Tuning an antibody against a viral junction-cutting enzyme

The target was the crossover junction endodeoxyribonuclease of Sulfolobus islandicus rod-shaped virus 1.

Target sequence (residues unprefixed): MNIRQSGKYYEYKTLEILEKNGFKALRIPVSGTGKQALPDLIATKNNTIYPIEVKSTSKDVVTVRNFQIEKLFKFCEIFNFCECHPLVTVYYKKYKIVIVYELSQDVRTKEKIKFKYGINS

Starting Fv (heavy chain H: and light chain L:, each numbered sequentially): VH: QVQLQQSGPRLVRPSQTLSLTCAISGDSVSNSVAGWSWIRQSPSRGLEWLGRTYYISRWYNDYAVSVKSRITVNPDTSRNQFTLQLNSVTPEDTALYYCARDRNNNKSPIAKYWGQGTLVTVSS VL: QSALTQPASVSGSPGQSITISCTGTSSDPRGIDDVTWYQQHPDKAPKVLLYYGFIHPSGVSSRFSGSKSGNTASLTISGLQAEDQADYHCSSRDSSDEWVFGGGTKLTVL

The two are predicted to dock like this:
Amino acid sequence: MNIRQSGKYYEYKTLEILEKNGFKALRIPVSGTGKQALPDLIATKNNTIYPIEVKSTSKDVVTVRNFQIEKLFKFCEIFNFCECHPLVTVYYKKYKIVIVYELSQDVRTKEKIKFKYGINS
Amino acid sequence: QVQLQQSGPRLVRPSQTLSLTCAISGDSVSNSVAGWSWIRQSPSRGLEWLGRTYYISRWYNDYAVSVKSRITVNPDTSRNQFTLQLNSVTPEDTALYYCARDRNNNKSPIAKYWGQGTLVTVSS
Amino acid sequence: QSALTQPASVSGSPGQSITISCTGTSSDPRGIDDVTWYQQHPDKAPKVLLYYGFIHPSGVSSRFSGSKSGNTASLTISGLQAEDQADYHCSSRDSSDEWVFGGGTKLTVL
């Protein structure tokens, strides 16, 4: 309830959605400050690990750069004994909706990807 | 890139065995994170999961109750494929048959990769 | 008889939003907790649109969204387009861990 920074607020909103949908999840504080790439959140369900990058935007689109994508896939490489599927969650402020996107291996070669709400992908 | 290619006869006589093969490229049939399923589709019953095979330290099978007495799904690691055998077929087994790769250990039936489908007719 | 009930058909005009329902039985309401939605165009295999009721696989438009209320899962398609004309199937595992599919919904774009 005492949310003072917009980044933390959207991370907690994402945790709430995940927990309501049967995930066990937690936030990784200071995930972007070290040389080791850490996701914003980690969640589990059905013997699967989900490293998560949380984004918010006041526009219809958000751009996620390769570094942010790669850190999720690199995190998954630690868990070679189970399934691990990176996610990007986007809170579109204009529409007050969260969309959860699963990343595929083919996006790892891209310098950036865009997540646009509405008529295109 | 996972791709599934189906093969097998399209016409089967009643009381015979329906046999279909699904060849896998871009993955291994013994991949422990995958399950290998057969699903069929008909106008009267819609989509119908039949059964699967998967490998976790050993081979397992799960079969739908409706066909459990007649079905066998076998992996073939040397050819990287899996097969469907459905015994004692009747015209009610006429359907479009698909193979699919699902996510093993998942309670949600997530099948991202499907074969092209094989319409099998059971008729005299 | 399917454990998941869908309307046989729905229709909408381009630009509208439509919703397709998937209702489980009252005796096993958890049957819709982790629904997978499939889209199937004519002569093609089903394609995953959403899993766990709300997660988008790579390449699936944000125009597709999922929700749940009581014993009913819903697929909403916003900004309806001609290419959305297809059959839509919900799927889950029942209490015996068998894959089950709803009867399917034919969406017509007018």
């Amino acid at each position: 309830m005492n949310i003072r920074q917009s980044g933390k607020y959207y991370e907690y909103k994402t945790l709430e959605i995940l927990e309501k949908n049967g995930f066990k999840a937690l936030r990784i504080p200071v995930s972007g400050t070290g040389k080791q790439a850490l996701p914003d959140l980690i969640a589990t369900k059905n013997n699967t690990i989900y490293p998560i990058e949380v984004k918010s935007t006041s526009k219809d689109v958000v751009t996620v750069r390769n570094f942010q994508i790669e850190k999720l896939f690199k995190f998954c490489e630690i868990f070679n004994f189970c399934e691990c599927h990176p996610l990007v969650t986007v809170y579109y402020k204009k529409y007050k909706i969260v969309i959860v996107y699963e990343l595929s291996q083919d996006v790892r070669t891209k310098e950036k990807i865009k997540f646009k709400y509405g008529i295109n992908s | 890139q996972v791709q599934l290619q189906q093969s097998g006869p399209r016409l089967v006589r009643p009381s015979q065995t329906l046999s279909l093969t699904c060849a896998i490229s871009g993955d291994s049939v013994s991949n422990s994170v995958a399950g290998w399923s057969w699903i069929r589709q008909s106008p009267s019953r819609g989509l119908e999961w039949l059964g699967r095979t998967y490998y976790i330290s050993r081979w397992y099978n799960d079969y739908a109750v409706s066909v459990k007495s007649r079905i066998t799904v076998n992996p073939d690691t040397s050819r990287n494929q899996f097969t469907l055998q459905l015994n004692s077929v009747t015209p009610e087994d006429t359907a479009l048959y698909y193979c699919a790769r699902d996510r093993n250990n998942n309670k949600s039936p997530i099948a991202k990769y499907w074969g092209q489908g094989t319409l099998v007719t059971v008729s005299s | 008889q399917s454990a998941l009930t869908q309307p046989a058909s729905v229709s909408g005009s381009p630009g509208q939003s439509i919703t397709i329902s998937c209702t489980g039985t009252s005796s096993d309401p958890r049957g819709i907790d982790d629904v997978t939605w499939y889209q199937q165009h004519p002569d093609k295999a089903p394609k995953v649109l959403l899993y766990y009721g709300f997660i988008h696989p790579s390449g699936v438009s944000s125009r597709f969204s999922g929700s749940k209320s009581g014993n009913t899962a819903s697929l909403t398609i916003s900004g309806l387009q001609a290419e959305d004309q297809a059959d839509y199937h919900c799927s889950s595992r029942d209490s015996s861990d068998e894959w089950v599919f709803g009867g399917g919904t034919k969406l017509t774009v007018l």

All structures and outcomes were computed predictions, not assay measurements.

The first mutant carried H:p.Val33Arg, H:p.Lys107Ile, L:p.Tyr51Asn and L:p.Tyr52Trp. H:Val33 had touched Glu83, H:Lys107 Asn46, and L:Tyr51 Glu102, while L:Tyr52 lay against Phe23 and Lys45 and hydrogen-bonded to Asn46 and Tyr50. It ranked far worse than the start. No reliable pose emerged to explain why.

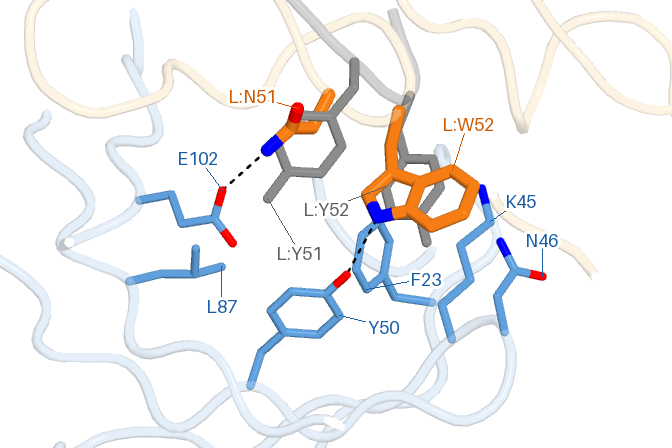
L:p.Tyr52Trp and L:p.Tyr51Asn, with old side chains gray, new ones orange, and target residues including Phe23 and Glu102 blue. In every panel, a dashed line is a polar contact in that particular model; the description keeps to bonds found in a majority of the models.

Next came H:p.Arg103Gly, H:p.Asn106Lys, H:p.Ser108Asn and L:p.Gly53Val. In CDR-H3, H:Arg103 had salt-bridged to Glu102 and leaned on His85, and H:Asn106 had hydrogen-bonded to Asn46. Predicted affinity was lower. None of the new residues made a lasting contact, and losing the bridge without replacement probably hurt.

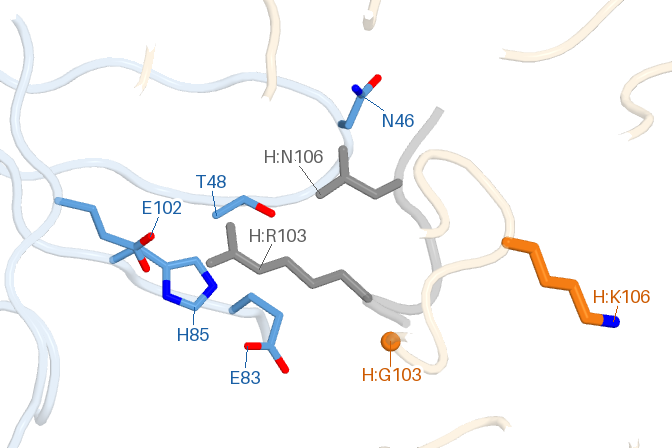
H:p.Arg103Gly and H:p.Asn106Lys near Asn46, His85 and Glu102.

H:p.Arg103Gly and H:p.Asn106Lys were then combined with H:p.Asn105Ser and H:p.Lys112Arg. H:Asn105 had grazed Asn46 and Asn47, whereas H:Lys112 had no stable partner. This was a better predicted binder and became the incumbent, the basis for further mutations. H:Arg112 bridged both Glu83 and Glu102 and rested on His85. Its broad, positively charged guanidinium group plausibly took over and extended the role of H:Arg103, though no mutant isolated it.

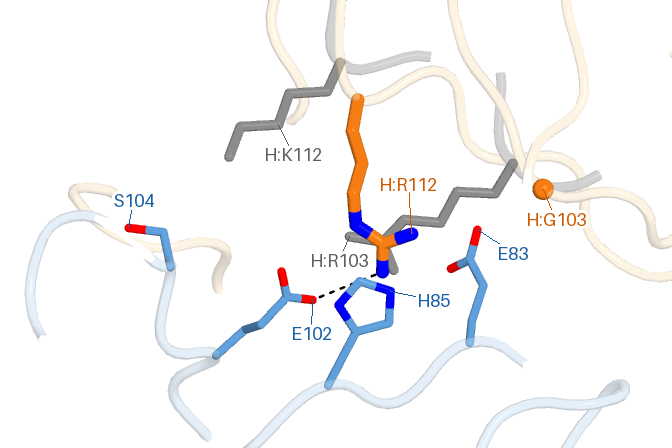
H:p.Lys112Arg and H:p.Arg103Gly with Glu83, His85 and Glu102.

Another mutant combined H:p.Lys107Tyr, H:p.Arg112Tyr, L:p.Tyr51Asn and L:p.Ile55Met, replacing two partners of Glu102 and an isoleucine lying against Leu87 and Val100. It probably ranked worse than the incumbent. L:Met55 found hydrophobic contacts, but H:Tyr112 offered Glu102 only a hydrogen bond and L:Asn51 hardly reached it, suggesting poorer pairing with the acidic patch.

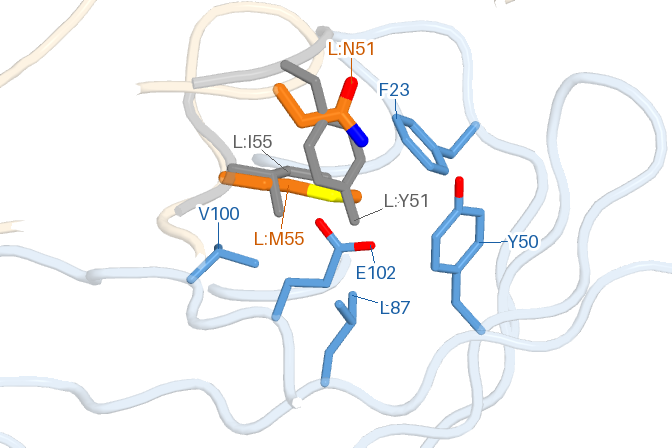
L:p.Ile55Met and L:p.Tyr51Asn near Phe23, Leu87, Val100 and Glu102.

H:p.Arg112Tyr was also tried with H:p.Asp102Leu, H:p.Ser105Asn and L:p.His56Arg. In CDR-L2, L:His56 had touched Ile99 and Tyr101 while pairing backbones with the target strand at Val100 and Glu102. The result was a predicted loss. L:Arg56 kept the pairing but lost Ile99, and the pose shifted. Missing salt bridges, from H:Arg112 and between L:Asp34 and Lys45, may have contributed.

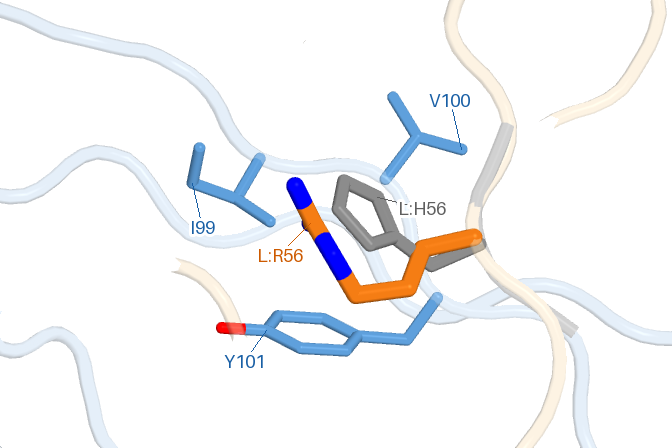
L:p.His56Arg beside Ile99, Val100 and Tyr101.

H:p.Gly35Ala, L:p.Gly31Arg and L:p.Gly53Val replaced three glycines that had no regular target contact. The mutant was a poorer predicted binder. The new side chains found no partners either, and L:His56 lost Ile99, so the effect may have been indirect, through loop shape.

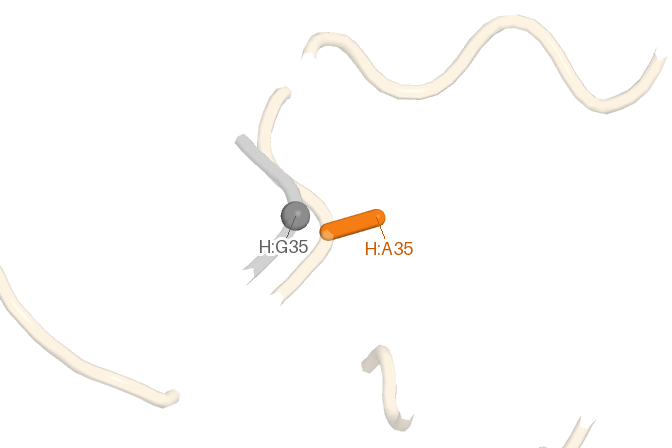
H:p.Gly35Ala, with no target residue close enough to draw.

H:p.Ser32Tyr, H:p.Val33Asn and L:p.Tyr52Val followed. In CDR-H1, H:Ser32 had brushed Asn80 and Phe81, and H:Val33 had covered Phe81, Cys82 and Glu83. Predicted affinity was about unchanged, and the incumbent stayed. H:Tyr32 settled against Asn80 and Phe81 and H:Asn33 bonded to the Glu83 backbone, perhaps offsetting the smaller L:Val52, which kept only Phe23.

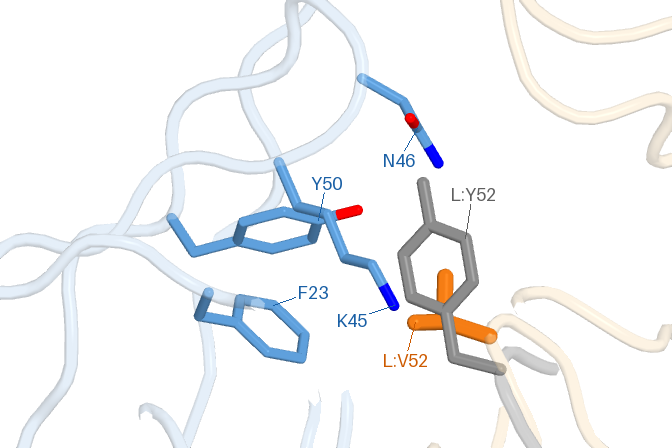
L:p.Tyr52Val with Phe23, Lys45, Asn46 and Tyr50.

The next mutations were H:p.Val33Thr, H:p.Ser105Lys, H:p.Ser108Lys and L:p.Phe54Arg. H:Ser108 had touched Asn46, and L:Phe54 had nestled among Asn21, Phe23 and Val100. A large predicted loss followed. Neither lysine engaged the target, and L:Arg54 reached Ile17 and the Val98 backbone but left Phe23 and Val100. A charge likely suited this greasy surface poorly.

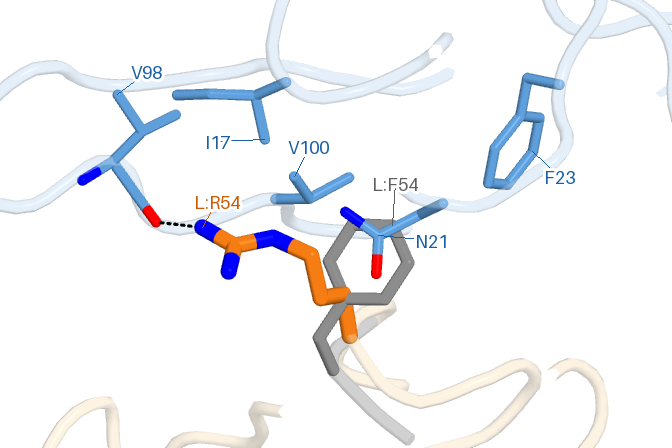
L:p.Phe54Arg among Ile17, Asn21, Phe23, Val98 and Val100.

H:p.Gly103Arg and H:p.Lys107His came with L:p.Ile55Arg and L:p.Ser58Thr. L:Ile55 had contacted Leu87 and Val100, and L:Ser58 had hydrogen-bonded to Ser104 and the Glu102 backbone. Predicted affinity was far lower. The complex could not be placed reliably, so blaming a buried charge at L:Arg55 remained a guess.

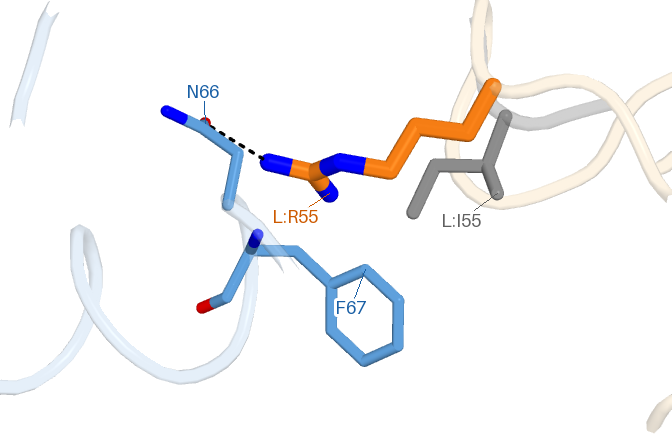
L:p.Ile55Arg near Asn66 and Phe67, with the old binder overlaid on the new pose.

H:p.Asp102Leu, H:p.Gly103Phe and H:p.Ser105Asn altered two residues that had skimmed Glu83 and one that had skimmed Asn46 and Asn47. This mutant ranked worse. H:Asn105 bonded to the Asn46 backbone and H:Phe103 covered Glu83 and His85, but H:Arg112 lost His85. The ring may have competed with the arginine.

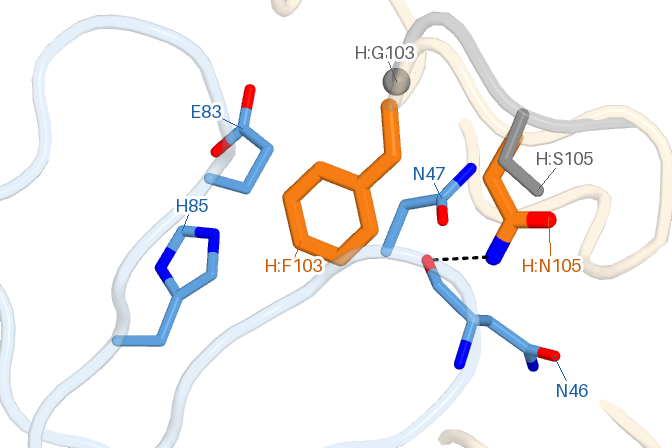
H:p.Ser105Asn and H:p.Gly103Phe near Asn46, Asn47, Glu83 and His85.

H:p.Ser105Gly, H:p.Arg112Lys and L:p.Asp34Ser changed a peripheral serine, the partner of both glutamates and the partner of Lys45. The predicted loss was large. H:Lys112 bridged only Glu102, and L:Ser34 scarcely met Lys45. Losing two salt bridges was the likely cause.

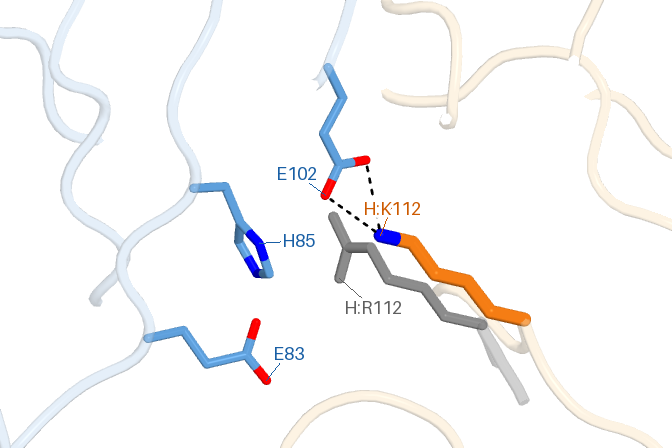
H:p.Arg112Lys with Glu83, His85 and Glu102.

H:p.Ser32Phe, H:p.Lys107Ile and H:p.Arg112Gln replaced two residues with glancing contacts and the doubly bridged arginine. This was a far poorer predicted binder. H:Phe32 lay against Asn80 and Phe81, and H:Ile107 against Asn46, but neutral H:Gln112 held nothing. Extra packing apparently could not replace the charge pairing.

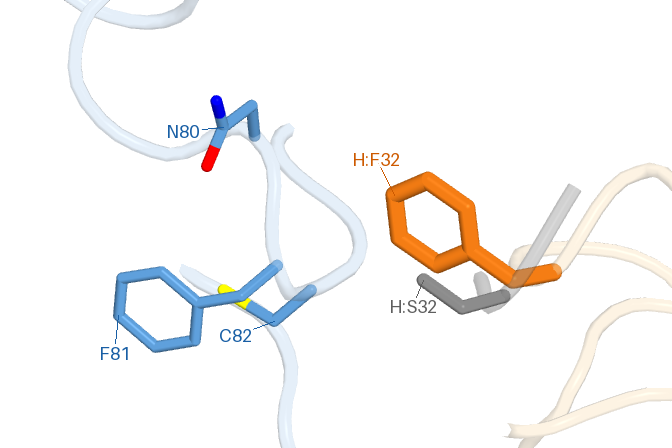
H:p.Ser32Phe beside Asn80, Phe81 and Cys82.

H:p.Val33His, H:p.Gly103His and L:p.Tyr52Leu changed two neighbours of Glu83 and the tyrosine spanning Phe23, Lys45 and Asn46. Predicted affinity was probably lower. Both histidines touched Glu83, but H:Arg112 lost His85 and L:Leu52 made only faint contacts. Either loss could have mattered.

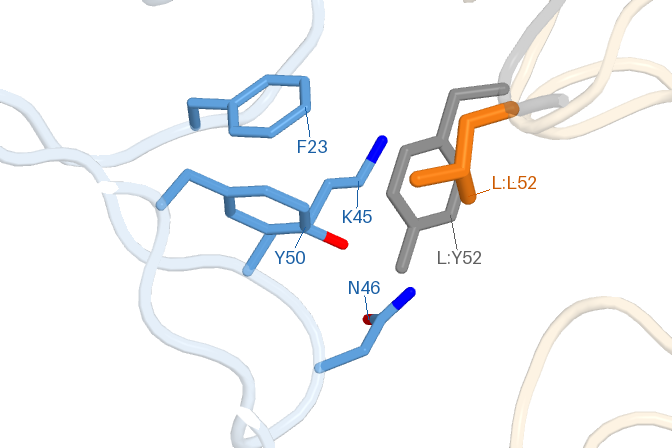
L:p.Tyr52Leu with Phe23, Lys45, Asn46 and Tyr50.

H:p.Gly103Arg and H:p.Arg112Lys restored the starting residues at the acidic patch, alongside H:p.Ser108Val by Asn46 and L:p.His56Arg by Ile99 and Tyr101. The mutant ranked far worse. Both restored residues bridged Glu102, neither bridged Glu83, and L:Arg56 again lacked Ile99. Positive charge alone seemed insufficient, although the strand mutation could have shared the blame.

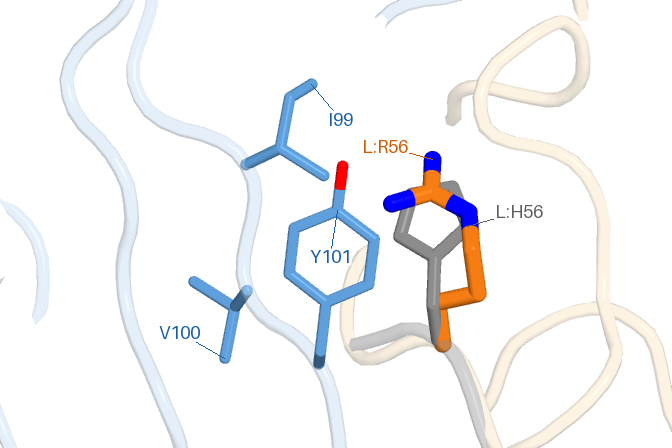
L:p.His56Arg near Ile99, Val100 and Tyr101.

L:p.Gly53Val, L:p.Pro57Ala and L:p.Ser96Asn came next. Of the old residues, only L:Pro57 had even grazed the target, at Glu102. The outcome was a predicted gain, and this mutant became the incumbent. The new side chains added no contacts, but L:Ile55 reached Phe23, and H:Ser32 and L:Ser58 bonded to the backbones of Asn80 and Ser104. Other contacts disappeared, leaving the reason unclear; CDR-L2 may have settled differently.

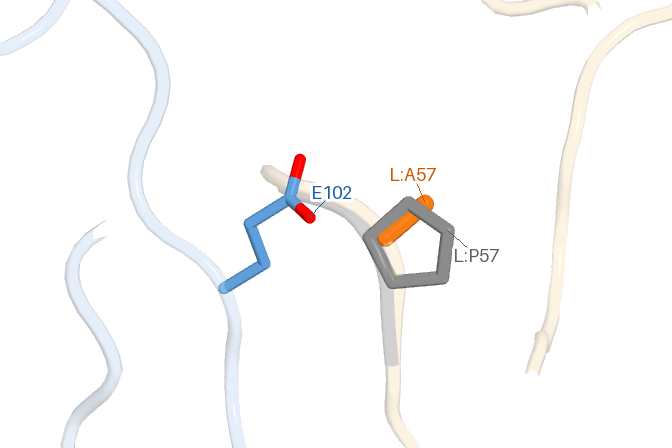
L:p.Pro57Ala beside Glu102.

H:p.Asn31Ser, H:p.Ile56Lys, L:p.Gly31Arg and L:p.Ile32Met all replaced residues without stable target partners. The mutant ranked slightly better and became the incumbent. H:Lys56 just reached Asn47, while L:Asp33 and L:Tyr52 gained hydrogen bonds from their backbones to Asn21, suggesting a small indirect benefit.

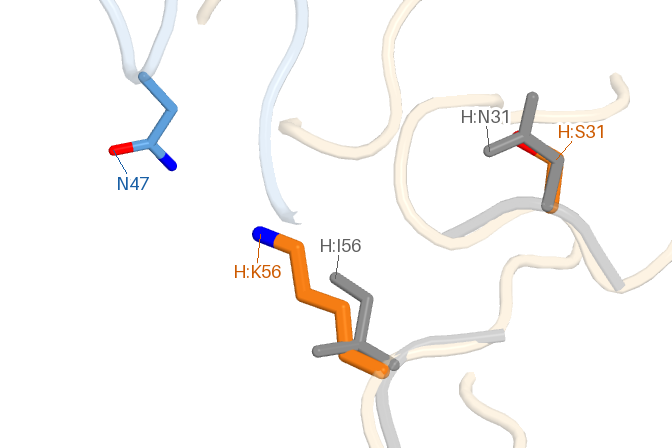
H:p.Ile56Lys and H:p.Asn31Ser, shown with Asn47.

H:p.Ser105Tyr, L:p.Asp33Asn, L:p.Val53His and L:p.His56Ile changed one residue near Asn46, two at Asn21 and the histidine on Ile99 and Tyr101. Predicted affinity was lower. H:Tyr105 met Asn47 and L:His53 bonded to Asn21, but L:Asn33 loosened, L:Ile56 missed Ile99 and H:Arg112 lost its Glu83 bridge. Those losses probably outweighed the additions.

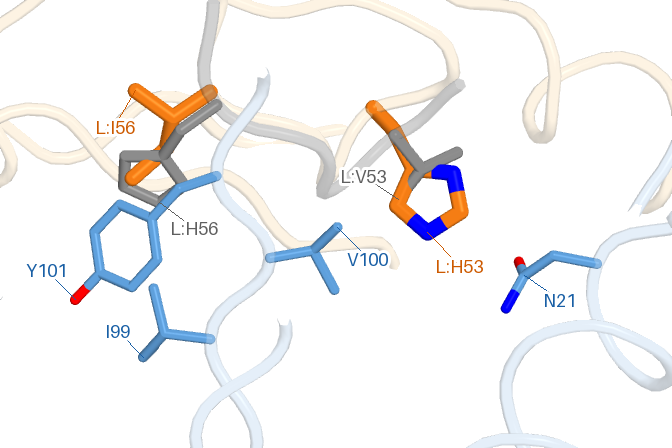
L:p.His56Ile and L:p.Val53His with Asn21, Ile99, Val100 and Tyr101.

The best design therefore carried H:p.Asn31Ser, H:p.Ile56Lys, H:p.Arg103Gly, H:p.Asn105Ser, H:p.Asn106Lys, H:p.Lys112Arg, L:p.Gly31Arg, L:p.Ile32Met, L:p.Gly53Val, L:p.Pro57Ala and L:p.Ser96Asn. It was a far better predicted binder than the start, with a confidently modelled interface.

Final sequence: VH: QVQLQQSGPRLVRPSQTLSLTCAISGDSVSSSVAGWSWIRQSPSRGLEWLGRTYYKSRWYNDYAVSVKSRITVNPDTSRNQFTLQLNSVTPEDTALYYCARDGNSKKSPIARYWGQGTLVTVSS VL: QSALTQPASVSGSPGQSITISCTGTSSDPRRMDDVTWYQQHPDKAPKVLLYYVFIHASGVSSRFSGSKSGNTASLTISGLQAEDQADYHCSSRDSNDEWVFGGGTKLTVL

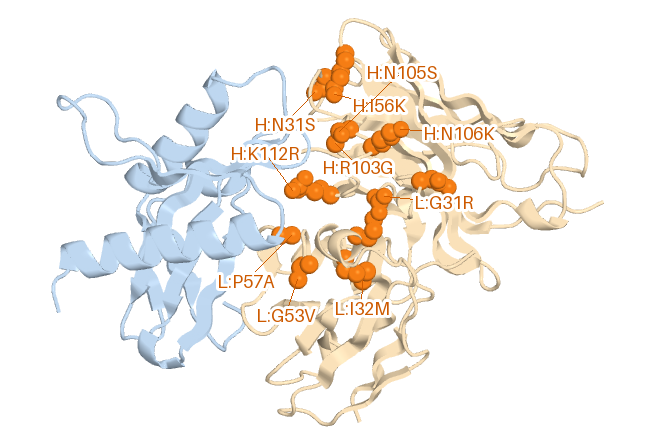
The final complex, with the target pale blue, the binder pale orange and mutated side chains as orange spheres.

Because mutations came in groups, preferences at single positions remained inferences. On the heavy chain, the predictions favored H:Arg112 spanning Glu83, Glu102 and His85, a small H:Gly103 leaving it room, and H:Val33 against Phe81 through Glu83. On the light chain, they favored hydrophobic L:Phe54 and L:Ile55 over Ile17, Leu18, Phe23, Leu87 and Val100, with L:His56 paired along the target strand. Around these, acidic L:Asp34 met Lys45, aromatic L:Tyr51 and L:Tyr52 hydrogen-bonded to Glu102 and Asn46, and small polar L:Ser58 and L:Ser62 held Ser104 and the backbone at Lys116 and Gly118.

The predictions disfavored combinations that replaced H:Arg112, even with lysine, crowded it with bulky neighbours, shortened L:Tyr51, removed the charge of L:Asp34, or put arginine in place of L:Phe54, L:Ile55 or L:His56.